Engineer: The target is Ejaculatory bulb-specific protein 3 from Obtectomera, possibly one domain of it: MNVDDVISNRRLLIAYVKCVLEKGRCTPEGKELKSHITEALQSGCDKCTDRQRRSIRKVIKHLIHNENNYWNQLVNMYDPNKIYSKMYERELGTI

The starting nanobody, numbered sequentially like the target, is: QVQLQESGGGLVQAGGSLRLSCVASGRIFSDYITVWFRQAPGKERKFVAAIGGGIIEYAESVKGRFTISRDNAKNTVHLQMNSLKPEDTAVYYCHSLKLFEPGSYWGKGTQVTVSS

Computed backbone of the complex, before any changes:
Amino acid sequence: MNVDDVISNRRLLIAYVKCVLEKGRCTPEGKELKSHITEALQSGCDKCTDRQRRSIRKVIKHLIHNENNYWNQLVNMYDPNKIYSKMYERELGTI
Amino acid sequence: QVQLQESGGGLVQAGGSLRLSCVASGRIFSDYITVWFRQAPGKERKFVAAIGGGIIEYAESVKGRFTISRDNAKNTVHLQMNSLKPEDTAVYYCHSLKLFEPGSYWGKGTQVTVSS
Repeated sequence: MNVDDVISNRRLLIAYVKCVLEKGRCTPEGKELKSHITEALQSGCDKCTDRQRRSIRKVIKHLIHNENNYWNQLVNMYDPNKIYSKMYERELGTI
Repeated sequence: QVQLQESGGGLVQAGGSLRLSCVASGRIFSDYITVWFRQAPGKERKFVAAIGGGIIEYAESVKGRFTISRDNAKNTVHLQMNSLKPEDTAVYYCHSLKLFEPGSYWGKGTQVTVSS
């Protein structure tokens, strides 16, 4: 998956985010994004590879800055105690 | 390389208190997040409390009874557990990581048993 292509195409990004929120069908690429986002929000990307961490950093930064409503929905679903999401917002919200 | 070791578990009567410690062998900075989880037999691991990066959070079931704190000089995170209930019986694990960095660190766990 090319993360830069996904975040530059809003319709594609939203389709993937809806897959992750269980509000839409998941393509294989959508399932891949779902696994990365859930890992990031449920464990701080505990089991992620370096490539996955770099990719999810870009996606999360984009969502925080440009799709905040969807970001909040993802947080409510996967990190309801706001453990990791507050750290992501702190680290990525000003850059 | 960071290694974590929990201590302070044991057997206590309901209403009692215990203080858990999670000691790091390497330096943990204030921007690391340290999370206490607990796992009862046959159950999924559950969040208890977290500290780091300017945040402190608690699971709803422990708010007002548990206090998480950090002693930077001793590389230690504490979990003060008051007003213990039998439902608090579990193995308690600490987990620590820095976001966007490789590696995360788990302790081996310490048993807490609360008798009625």

Analyst: All structures and outcomes here are computed predictions, not laboratory measurements.

Engineer: The first round is I55L in CDR2, where the isoleucine rests against target I83, K86 and M87. What happens?

Analyst: Predicted affinity holds level, so the starting design remains the reference, the best so far, on which mutations are made. Leucine keeps K86 and M87, which seems sufficient.

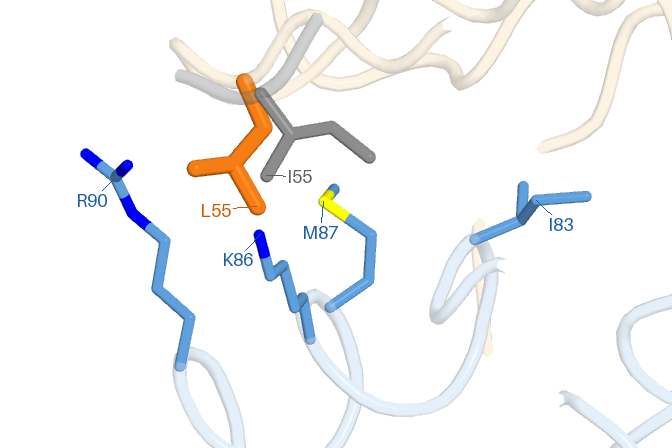
I55L beside target I83, K86, M87 and R90, with the old side chain gray, the new one orange and target residues blue. Only one of the repeated predictions is pictured each time, with dashes for its possible hydrogen bonds; the text goes by what most predictions agree on, which may be fewer bonds.

Engineer: What about H95Y in CDR3? The histidine touches and hydrogen-bonds to target D46.

Analyst: The modelled interface deteriorates. Tyrosine bonds to the target's S43 backbone instead, and binder I33 loses target I83. Giving up D46 is a likely cost.

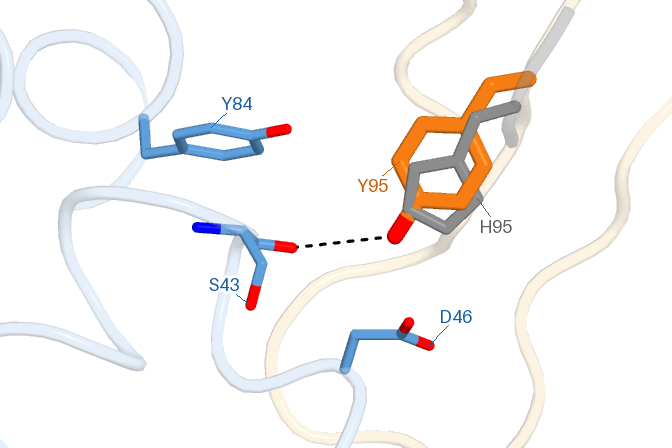
H95Y with target S43, D46 and Y84.

Engineer: L97P replaces a CDR3 leucine that only grazes target S43, G44 and Y84.

Analyst: Predicted affinity falls sharply, and no reliable binding pose emerges. Proline restricts the backbone and removes its amide hydrogen, which may distort the loop.

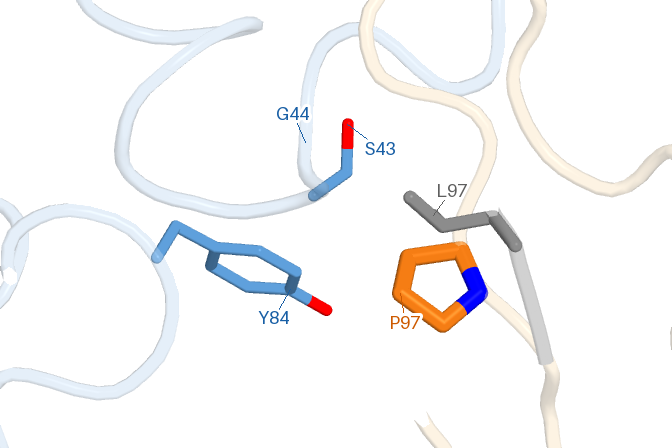
L97P laid onto the reference pose, with target S43, G44 and Y84.

Engineer: And A59G, at a CDR2 alanine just brushing target N81?

Analyst: The modelled interface is about as good as before. Glycine brushes N81 too, so the methyl group appears dispensable.

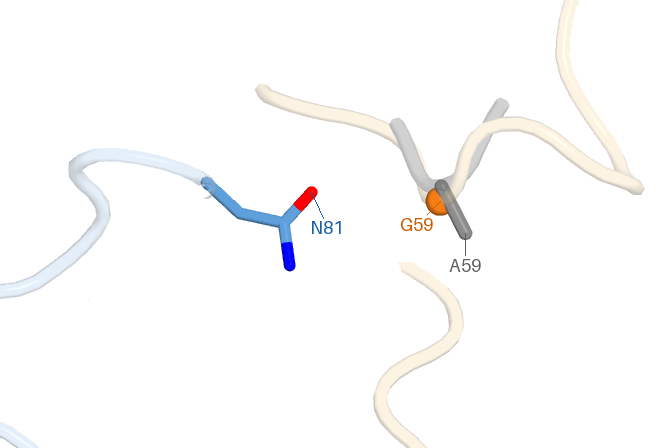
A59G with target N81.

Engineer: V35D changes a CDR1 valine in faint contact with target I83 and Y84.

Analyst: The modelled interface deteriorates badly, leaving no dependable pose. Burying a charge near those hydrophobic side chains is probably costly.

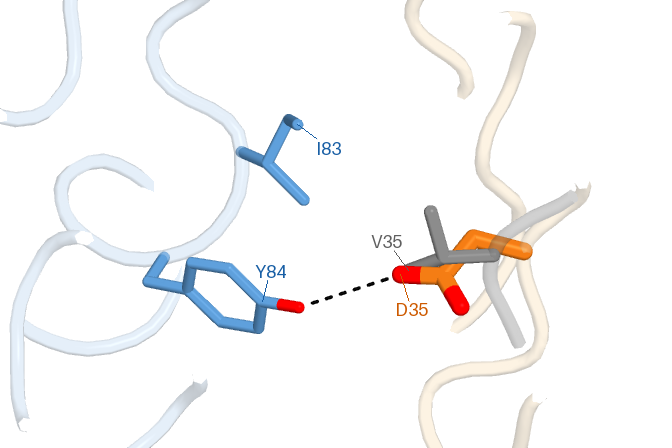
V35D with target I83 and Y84.

Engineer: How does D31Y/G53Y fare? D31 in CDR1 skims target M87, and the backbone of G53 in CDR2 hydrogen-bonds to target R90.

Analyst: Predicted affinity is essentially unchanged. Y31 finds no stable partner, while Y53 trades the R90 bond for contact with M87. Gains and losses, including some elsewhere, may cancel.

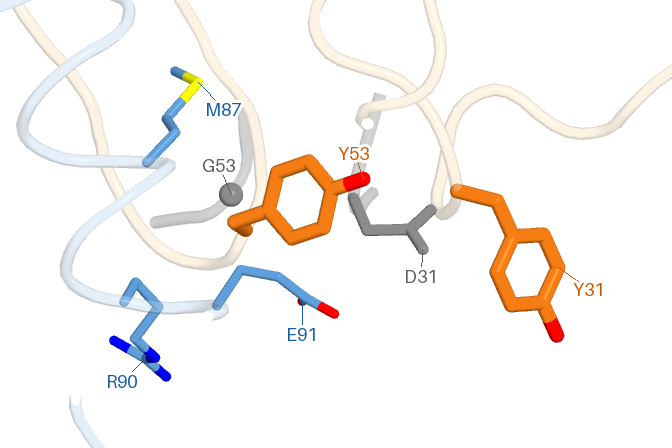
D31Y/G53Y with target M87, R90 and E91.

Engineer: F100T replaces the CDR3 ring lying against target R57, Y88 and L92.

Analyst: Predicted affinity falls, and the pose becomes uncertain. Threonine is probably too small and polar to cover that patch.

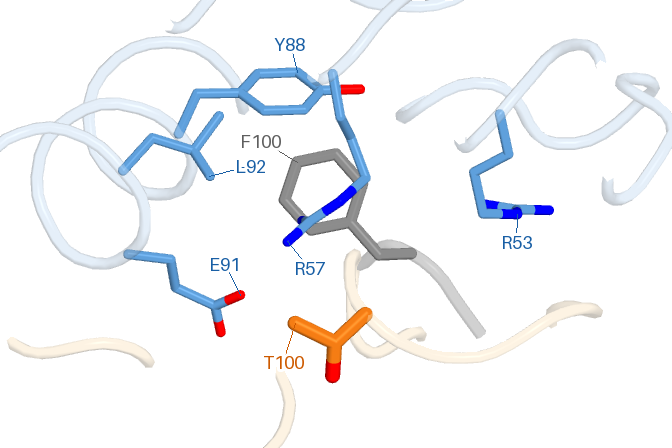
F100T with target R53, R57, Y88, E91 and L92.

Engineer: What does Y58E do? This CDR2 tyrosine hardly reaches target N81.

Analyst: It makes little difference to predicted affinity. Glutamate has no lasting contact, suggesting a peripheral position.

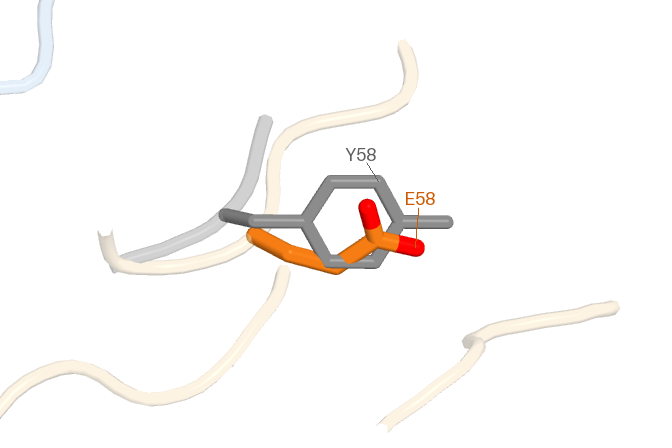
Y58E, with no target residue near enough to draw.

Engineer: In I28T/L99V, I28 in CDR1 has no regular partner, while L99 in CDR3 leans on target M87 and Y88.

Analyst: The modelled interface holds steady. T28 stays unengaged, and valine reaches both of leucine's partners, so a smaller aliphatic group seems adequate.

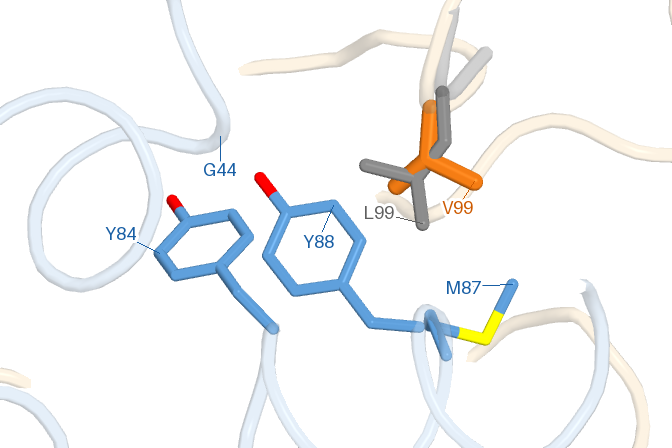
L99V with target G44, Y84, M87 and Y88.

Engineer: G52L adds a side chain where CDR2 lightly touches target M87.

Analyst: Predicted affinity falls steeply, with no trustworthy pose. Leucine may not fit, or the loop may need glycine's backbone freedom.

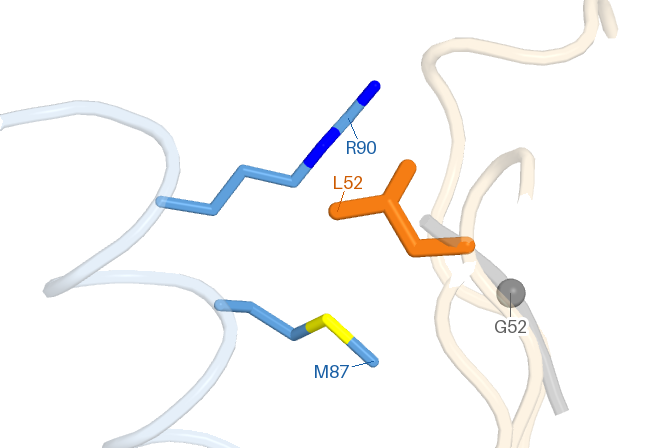
G52L with target M87 and R90.

Engineer: And L99F, at the leucine against target M87 and Y88?

Analyst: The modelled interface deteriorates. Phenylalanine keeps both partners and adds target E91, so the contacts don't explain it, though the ring may be too bulky. The reference is still the starting design.

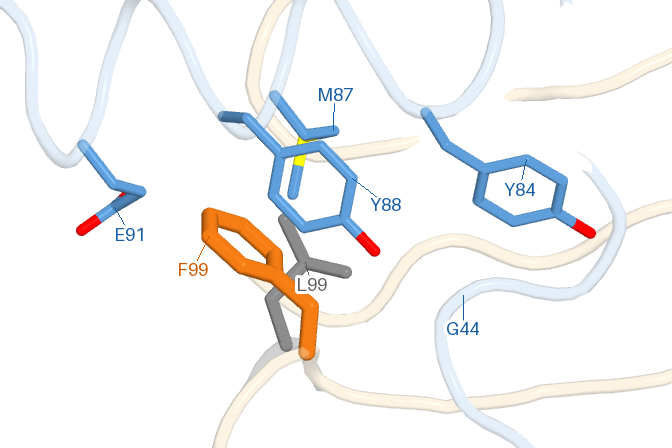
L99F with target G44, Y84, M87, Y88 and E91.

Engineer: E57I replaces the CDR2 glutamate that forms a salt bridge with target K86.

Analyst: Predicted affinity rises, and this becomes the reference. Isoleucine settles against target I83. Binder I33 shifts from I83 to target Y84, while binder I55 gains target R90 and binder L97 gains target G44. Covering hydrophobic surface may be worth more than a salt bridge that competes with water.

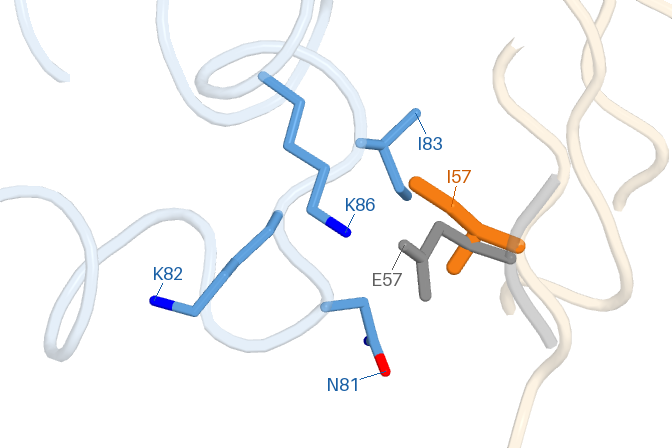
E57I with target N81, K82, I83 and K86.

Engineer: On that background, H95K changes the histidine bonded to target D46.

Analyst: The modelled interface improves, making E57I/H95K the reference. Lysine forms a salt bridge with D46 and hydrogen-bonds to target Y84 and the S43 backbone. Y84 also exchanges binder I33 for L97. Unlike tyrosine, the flexible, positive lysine reaches S43 while retaining D46, which likely explains the difference.

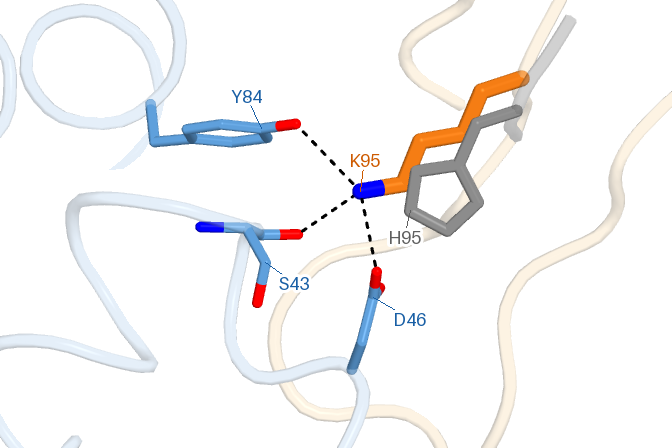
H95K with target S43, D46 and Y84.

Engineer: What about G54T/L97G? G54 in CDR2 has no persistent contact, and L97 now sits against target G44 and Y84.

Analyst: There is a large fall in predicted affinity. T54 hydrogen-bonds to target R90, but binder G53 loses its own bond there, and G97 no longer engages the target. Lost packing at 97 is plausible, but this round cannot separate the mutations.

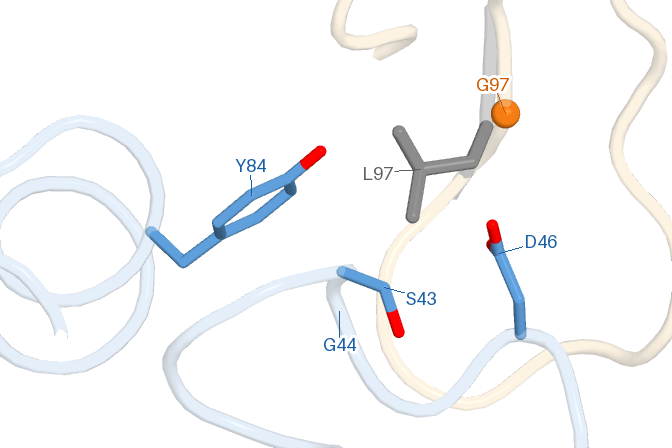
L97G with target S43, G44, D46 and Y84.

Engineer: I57E/F100Q restores glutamate where I57 meets target I83, and replaces the ring contacting target R57, Y88, E91 and L92.

Analyst: The modelled interface deteriorates severely. E57 regains its bridge to target K86. Q100 keeps target R57 and hydrogen-bonds to E91, but loses Y88 and L92. Given the earlier single mutations, both losses of hydrophobic contact probably contribute.

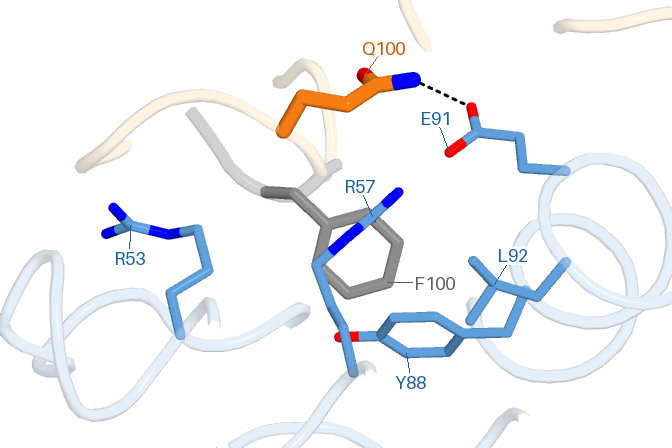
F100Q with target R53, R57, Y88, E91 and L92.

Engineer: P102Q alters a CDR3 proline resting on target R53.

Analyst: Predicted affinity scarcely moves, and E57I/H95K remains the reference. Glutamine only grazes target D50 and R53, but the backbone of binder E101 gains a hydrogen bond to R53, perhaps compensating.

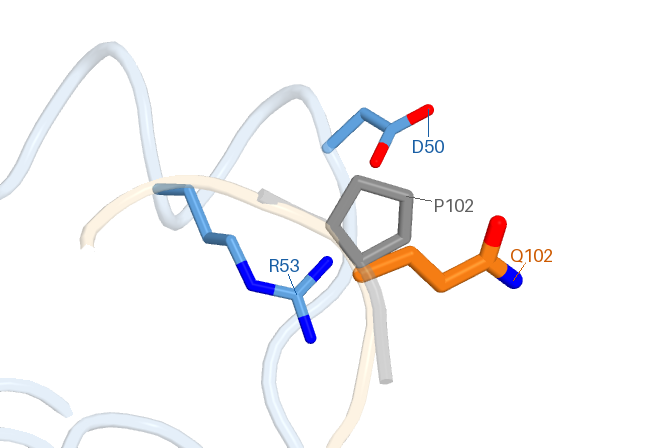
P102Q with target D50 and R53.

Engineer: How about G53S/L97R? The G53 backbone bonds to target R90, and L97 contacts target G44 and Y84.

Analyst: Predicted affinity rises, and both mutations join the reference. Serine keeps the backbone bond and adds a side-chain hydrogen bond to R90. Arginine lies against G44, bonds to its backbone and forms a salt bridge with target D46, while binder I33 regains Y84. These gains apparently outweigh the nearby positive charge of target R53, though neither mutation can take the credit alone.

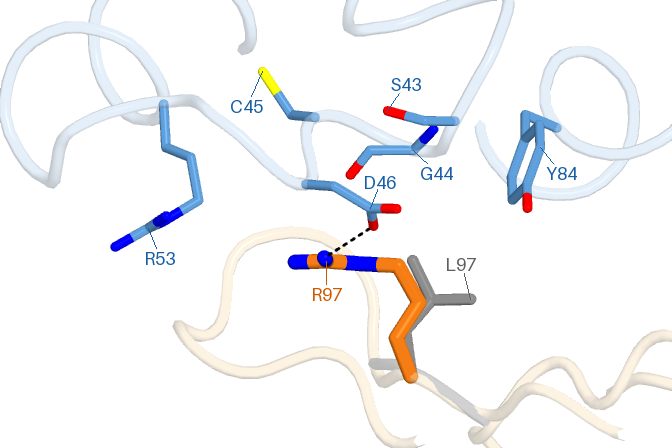
L97R with target S43, G44, C45, D46, R53 and Y84.

Engineer: Which design is best overall?

Analyst: G53S/E57I/H95K/L97R, whose interface is confidently modelled and whose predicted affinity is far above the start: QVQLQESGGGLVQAGGSLRLSCVASGRIFSDYITVWFRQAPGKERKFVAAIGSGIIIYAESVKGRFTISRDNAKNTVHLQMNSLKPEDTAVYYCKSRKLFEPGSYWGKGTQVTVSS

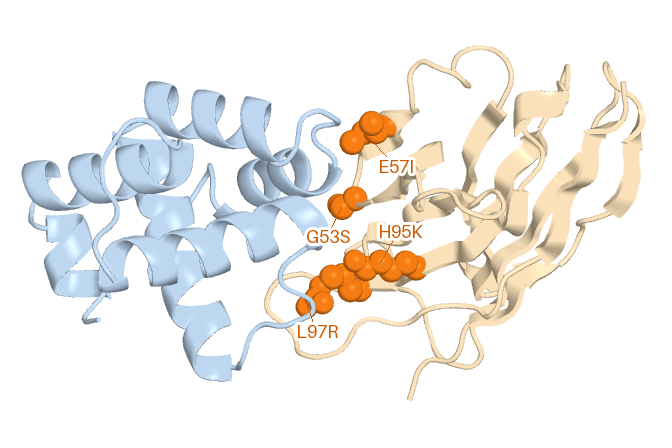
The whole final complex, with the target pale blue, the binder pale orange and side chains that differ from the start as orange spheres.

Engineer: What does this target want from a binder?

Analyst: The predictions favor positive, hydrogen-bonding side chains at the target's S43–D46 loop, supplied by binder K95 and probably R97, with S104 also bonding to D46. Along the target's helical face from I83 to L92, they favor hydrophobic cover: binder I33, framework F47 and I57 around I83, isoleucine or leucine at 55, leucine or valine at 99, and phenylalanine at 100. A small hydrogen-bonding serine at binder 53 appears to suit target R90.

In the binder, they disfavor aspartate at 35, leucine at 52, tyrosine at 95, proline and possibly glycine at 97, phenylalanine at 99 and polar replacements at 100. Light contact does not make a position safe to change: 58 and 59 tolerate their mutations, while 35 and 52 do not.